# Substitutions in a minibinder against a Streptomyces SUKH-3 protein

The starting design is an 81-residue minibinder that lies against a SUKH-3 domain-containing protein from an unclassified Streptomyces, using its third strand and second helix. All structures and outcomes here are computed, and none has been checked by experiment.

Target sequence: MMEFGGLLVDVSGPGVSCAREPFEIDPELAVGEEYRFADLSERSGRRFLPLGEAGTEFFLAIDEDGVLYLLAAWVFRLGPSDEALENLIRGVKAEKLRLSG

Starting binder: SELEKLLEALKKKKNFVISRIEISPDKIEFTINFIDDDGEEFGELEIYLRKPSKNSLSSSLERILELILRILEKIYEENKQ

Backbone model:
Amino acid sequence: MMEFGGLLVDVSGPGVSCAREPFEIDPELAVGEEYRFADLSERSGRRFLPLGEAGTEFFLAIDEDGVLYLLAAWVFRLGPSDEALENLIRGVKAEKLRLSG
Amino acid sequence: SELEKLLEALKKKKNFVISRIEISPDKIEFTINFIDDDGEEFGELEIYLRKPSKNSLSSSLERILELILRILEKIYEENKQ
């Protein structure tokens, strides 16, 4: 999916429905956070793999179906990979998921 | 070539000024300023790809340029309204 390894996009300002979010595709940015990914995966019913970081407080993740998410205390769904990156740059609000437990 | 077509399409986008393009064996970098119809800057996009580990530079560049072109068109339409 991510043939964009090493991609960094710096963008800011108001977007369509939220602020534009800078991001970096680098799975190594999540080293040391494995428990967070496992916990959120279990609570959401998905299998999140690290892709990188977005904004100041999110990890960027991909699930088994190639859908991208923002992970923090909550899980936000961005959509399929190319659309997700476009939505980060354009400032399109992501869908907050309900978590179990 | 397909790459040359994509680069020319990027340079022709209205309401965007490309202030930096750096393409080398180990990185790709673009800086694009968004300009409204009155000539005022309203945003900036920096895109930066470090050396692709397994892909050819040409293939990675084509993918990035296609993404950039789609995004710029959408941003232009959003700014028009």

Residues belong to the binder unless labelled as the target's. E46, Y48 and the loop residue R50 form backbone hydrogen bonds with target D10, L8 and G6, respectively. L45 rests against target V11 and L49 against target F4 and L7, while R50 forms a salt bridge with target E24. On the helix, I71 meets target E86 and I89, and R70, K74 and E78 pair with target D82, E86 and R90.

Each trial is compared with the reference, the best design up to that point.

## Trial 1: E44M+I47M+L49R

The predicted effect of E44M+I47M+L49R is negative. M47 gains contact with target V9 and M44 remains marginal, but R49 gives up the leucine's packing against target F4 and L7. R50 also loses its backbone bond to target G6. A charged side chain probably suits this nonpolar patch poorly.

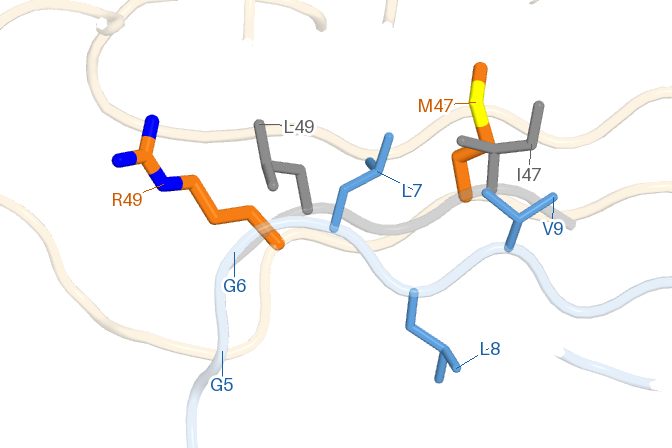
L49R and I47M near target G5 to V9, with the old binder laid onto the new pose; old side chains are gray, new ones orange and target residues blue. Only one of the repeated predictions is pictured each time, with dashes for its possible hydrogen bonds; the description keeps to bonds found in a majority of the models.

## Trial 2: E46N+S60A

E46N+S60A is predicted to be advantageous. N46 keeps the backbone bond to target D10 without placing a negative charge beside it. A60 contacts target F4, where serine had no steady partner, and the pose shifts. Relieved repulsion and added nonpolar contact may both contribute. This variant becomes the reference.

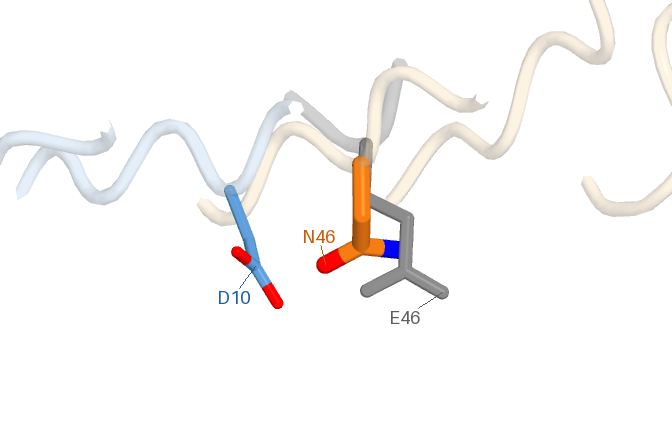
E46N beside target D10.

## Trial 3: L67I+Q81N

L67I+Q81N is predicted to be tolerated, with no clear gain. I67 extends the leucine's contact with target E86 to target D82 and L85, while position 81 stays off the interface. I64 gains target F23 and R63 loses target F4. The reference is unchanged.

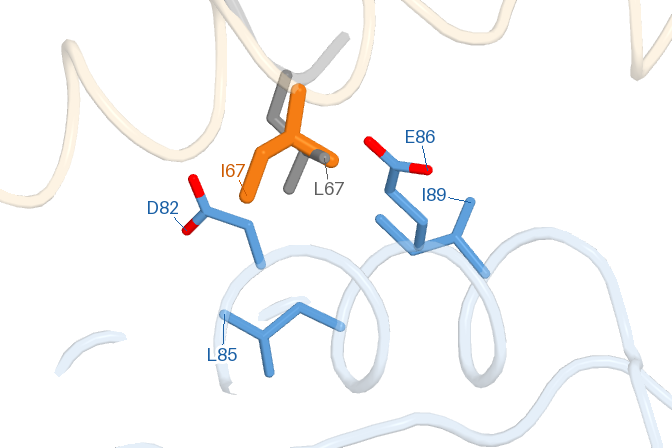
L67I with target D82, L85, E86 and I89.

## Trial 4: I47F+R63L+I71L

For I47F+R63L+I71L, the predicted effect is negative. F47 reaches target V9, and L71 keeps the isoleucine's partners. L63, however, loses the arginine's salt bridge with target E3 and its packing against target F4, which may account for the decline.

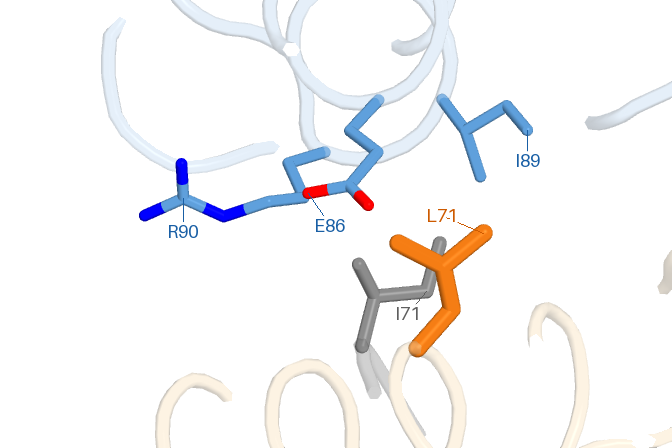
I71L with target E86, I89 and R90.

## Trial 5: L45Q+I47P

L45Q+I47P is predicted to be severely damaging, and the binder can no longer be placed reliably. Glutamine puts a polar group where leucine met target V11. Proline lacks a backbone NH and may distort the strand that pairs with the target.

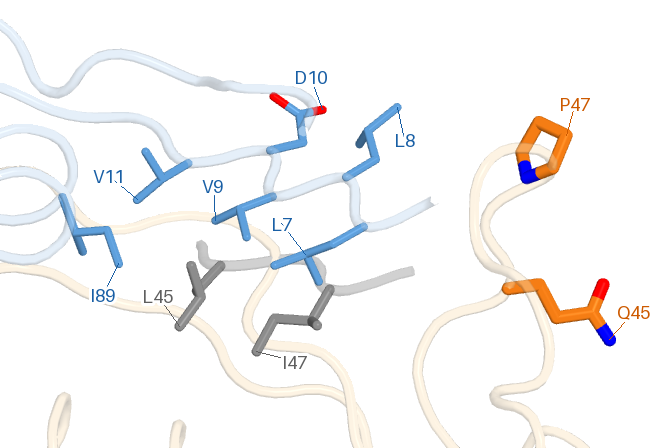
L45Q and I47P laid onto the earlier pose, near target L7 to V11 and I89.

## Trial 6: N46Y+R63K+E78A

The predicted effect of N46Y+R63K+E78A is strongly negative, again leaving the pose uncertain. Alanine cannot keep the E78 salt bridge to target R90. Lysine may not reproduce the arginine's contacts with target E3 and F4, and tyrosine adds bulk beside target D10. Their separate effects are unresolved.

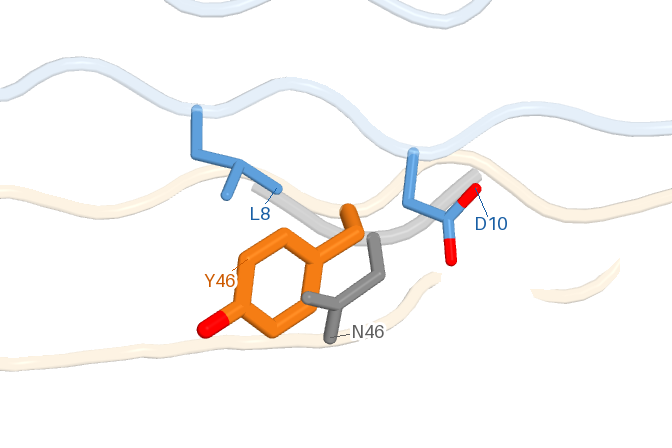
N46Y laid onto the earlier pose, near target L8 and D10.

## Trial 7: L67I+I71A

L67I+I71A has a positive predicted effect. I67 again spans target D82, L85 and E86, and A71 keeps target E86 and I89 while releasing R90. The pose shifts, bringing I28 against target M2 and F4, and L49 against target F4. Since L67I gave no gain in trial 3, the small alanine plausibly lets the helix settle better. Both substitutions enter the reference.

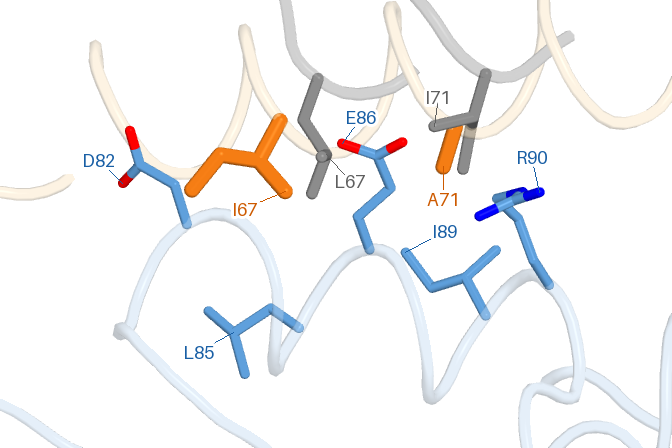
L67I and I71A with target D82, L85, E86, I89 and R90.

## Trial 8: L57E+R63S

L57E+R63S is predicted to be damaging. In the reference, L57 forms a backbone bond with target F4 and nestles among target G5, G6, L7 and I25; E57 only grazes target E3. S63 loses the salt bridge that R63 makes with target D82 in this pose. A charge probably fits the leucine's nonpolar site poorly, though either loss could matter.

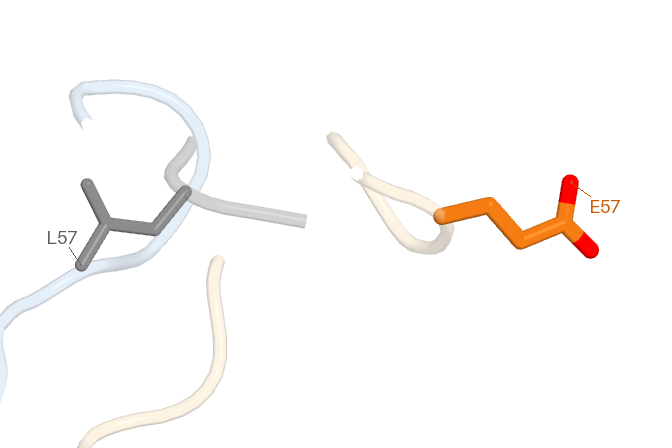
L57E, with the old binder laid onto the new pose and no target residue close enough to draw.

## Trial 9: N46I+Y48W

The predicted effect of N46I+Y48W is neutral. Both positions keep their backbone bonds, to target D10 and L8, and tryptophan covers target L8 as tyrosine did. Main-chain pairing apparently allows some side-chain variation here. Neither substitution is carried forward.

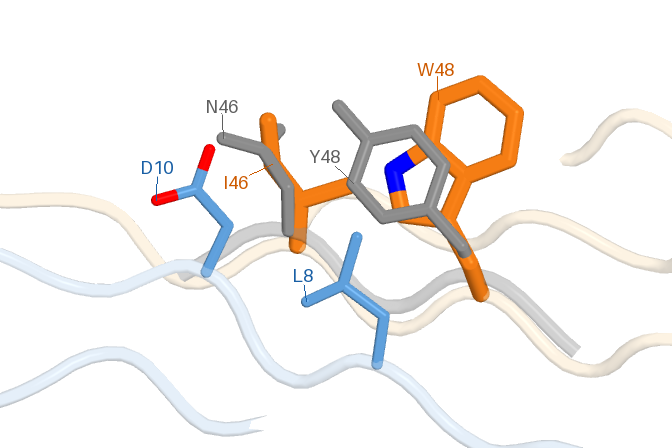
Y48W and N46I with target L8 and D10.

## Trial 10: R50K+K54E+A71K

R50K+K54E+A71K is predicted to be highly damaging and yields no dependable pose. Lysine may not match the arginine's salt bridges with target E24 and D26. E54 brings a negative charge to where K54 touched target E28, and K71 puts a long, charged chain where alanine met target I89. Any of these could be responsible.

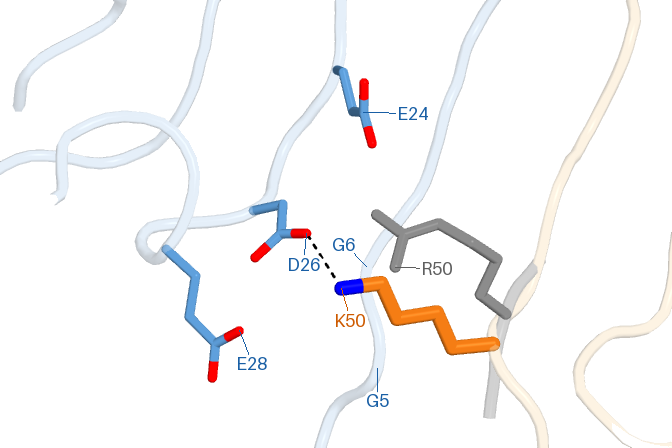
R50K with target G5, G6, E24, D26 and E28.

## Trial 11: L57F+E78D

With L57F+E78D, the predicted effect is negative. F57 keeps the backbone bond to target F4 and contact with target I25, but loses target G5, G6 and L7. Nearby, P52 and S58 also lose contacts. D78 still pairs with target R90, so a poor fit of the ring in the loop is the likelier cause.

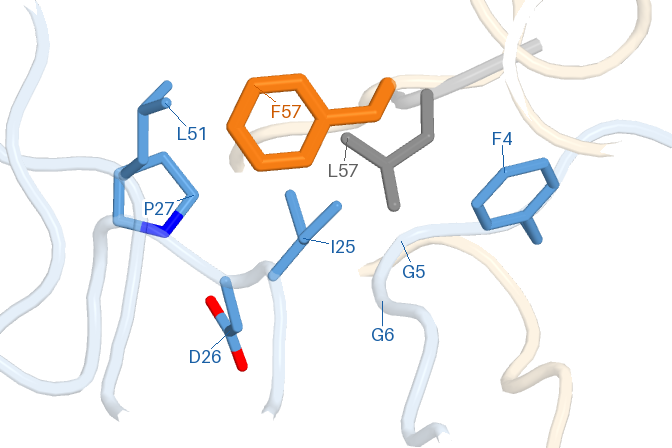
L57F with target F4, G5, G6, I25, D26, P27 and L51.

## Trial 12: L45F+N46H

L45F+N46H has a strongly negative predicted effect. F45 keeps target V11 but trades target V9 for I89, and L57 loses target L7. H46 retains the backbone bond and adds contact with target D10. The rings may disturb the seating of the strand, but these modest changes do not explain so large a decline.

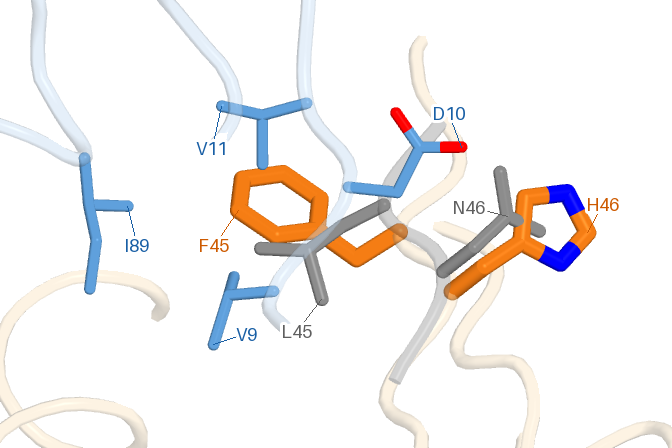
L45F and N46H with target V9, D10, V11 and I89.

## Trial 13: L57F+A71I

L57F+A71I is predicted to be severely damaging. F57 now has no steady target contact, and I28, P52 and S58 lose contacts too. I71 touches target E86 and I89 just as alanine did. The decline exceeds that of trial 11, which shares L57F, consistent with a preference for a small residue at 71.

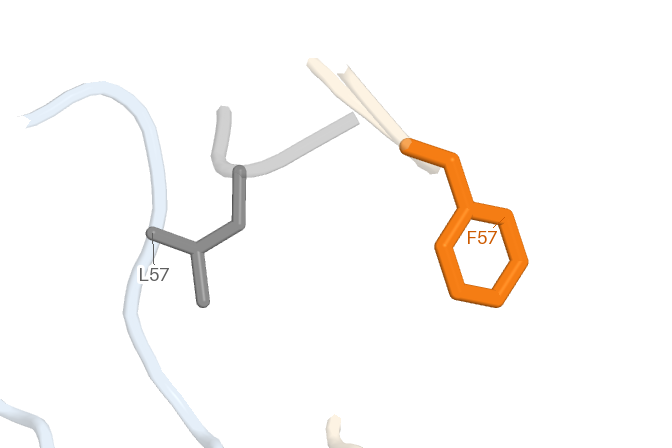
L57F, with the old binder laid onto the new pose and no target residue near enough to draw.

## Trial 14: T31F+F42Y+I64L

T31F+F42Y+I64L is predicted to be advantageous. L64 contacts target F4 as well as L7. Y42 only brushes target S12, G13, P14 and R20, and F31 has no steady target partner. E44 gains backbone bonding with target S12 and I47 meets target L7, while I28 and L49 lose some packing. Longer strand pairing and better coverage of target F4 may explain the gain, but no substitution is isolated. All three join the reference.

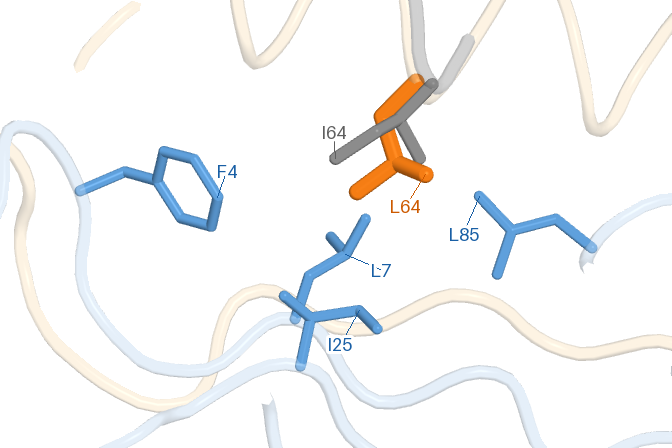
I64L with target F4, L7, I25 and L85.

## Trial 15: L45V+I47M+L49Y

The predicted effect of L45V+I47M+L49Y is strongly negative. The shorter V45 loses target V9, although M47 picks it up and Y49 adds target L7. In the adjoining loop, R50 loses packing with target G6, and K51 loses target G5 and its salt bridge to target D26. The reshaped strand may pull this loop out of place.

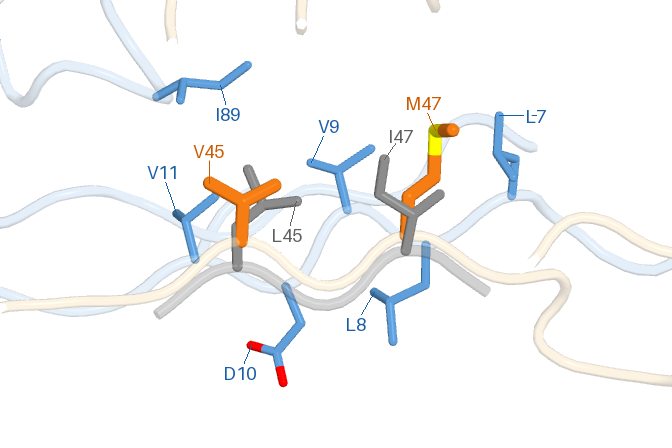
L45V and I47M with target L7 to V11 and I89.

## Trial 16: E29T+I47V+K54R

E29T+I47V+K54R is predicted to be highly damaging, with no reliable placement of the binder. Valine shortens a side chain that meets target L7, but E29 had no steady target contact and K54 only skimmed target M2. These contacts do not explain the outcome.

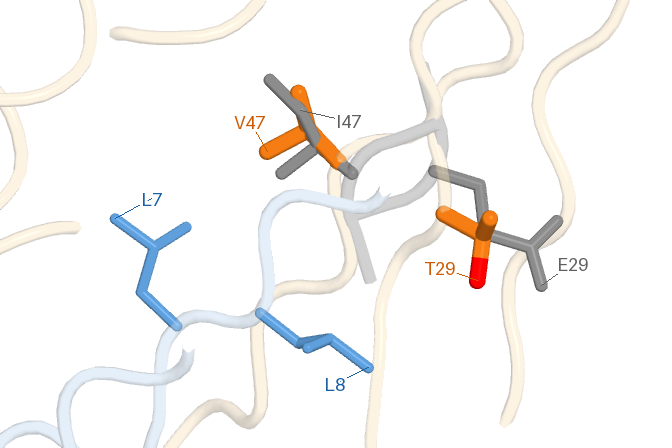
I47V and E29T, with target L7 and L8.

## Trial 17: L45Y+Y48W+E78Q

For L45Y+Y48W+E78Q, the predicted effect is strongly negative, and the pose is again undetermined. Y48W was tolerated in trial 9, so the other substitutions are more suspect. Tyrosine may crowd target V9 and V11, and glutamine lacks the charge that paired with target R90.

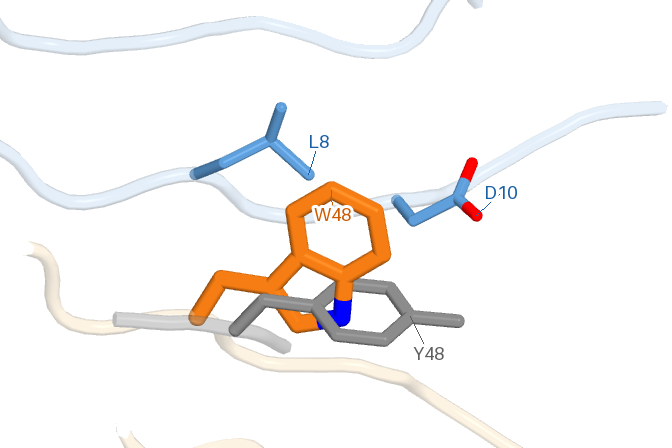
Y48W with target L8 and D10.

## Trial 18: K5R+I47V

K5R+I47V is predicted to be tolerated, without improving on the reference. V47 keeps target L7 and adds target V9, while position 5 stays away from the interface. This suggests that the damage in trial 16 involves E29T or K54R rather than valine alone. The reference stands.

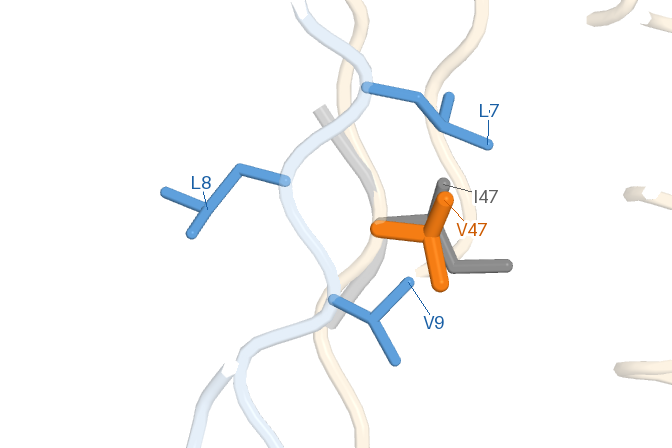
I47V with target L7, L8 and V9.

## Final design

The best design is that of trial 14, carrying T31F+F42Y+E46N+S60A+I64L+L67I+I71A. Its modelled interface is confident and is predicted to be far better than that of the starting design.

Final binder: SELEKLLEALKKKKNFVISRIEISPDKIEFFINFIDDDGEEYGELNIYLRKPSKNSLSSALERLLEIILRALEKIYEENKQ

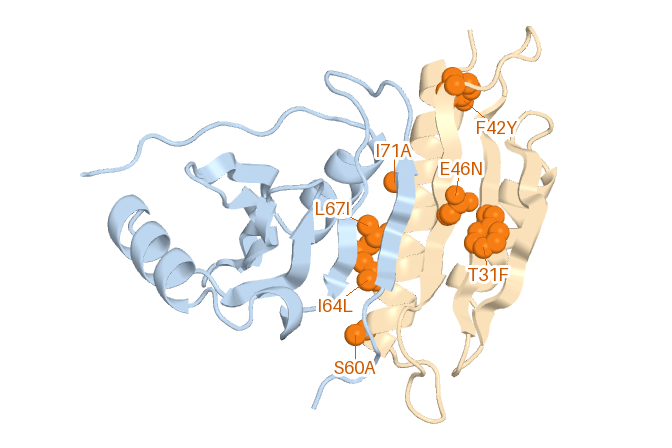
The final complex, with the target pale blue, the binder pale orange and side chains that differ from the start as orange spheres.

## What the target wants from a binder

The predictions favor a strand that pairs with the target's backbone, with positions 44, 46, 48 and 50 bonding to target S12, D10, L8 and G6. Uncharged asparagine or isoleucine suits 46, and tyrosine or tryptophan suits 48. Between them, leucine at 45 covers target V9 and V11, isoleucine or valine at 47 meets target L7, and leucine at 49 meets target F4. Every variant replacing L45 fares far worse, though each carries other substitutions.

On the helix, the favored face is aliphatic. L61 and L64 cover target F4 and L7, while I67, I68, a small A71 and I75 lie along target D82 to R90. Complementary charges flank this core: R50 and K51 face target E24, D26 and E28, K74 faces target E86, and E78 faces target R90.

The predictions argue against proline in the pairing strand, charge at 49, an acid beside target D10, bulk at 71 and loss of the charge at 78. L57 and R63 also appear worth keeping, although their contacts are seen in earlier poses rather than the final one. Because substitutions come in groups, each single-position preference remains an inference.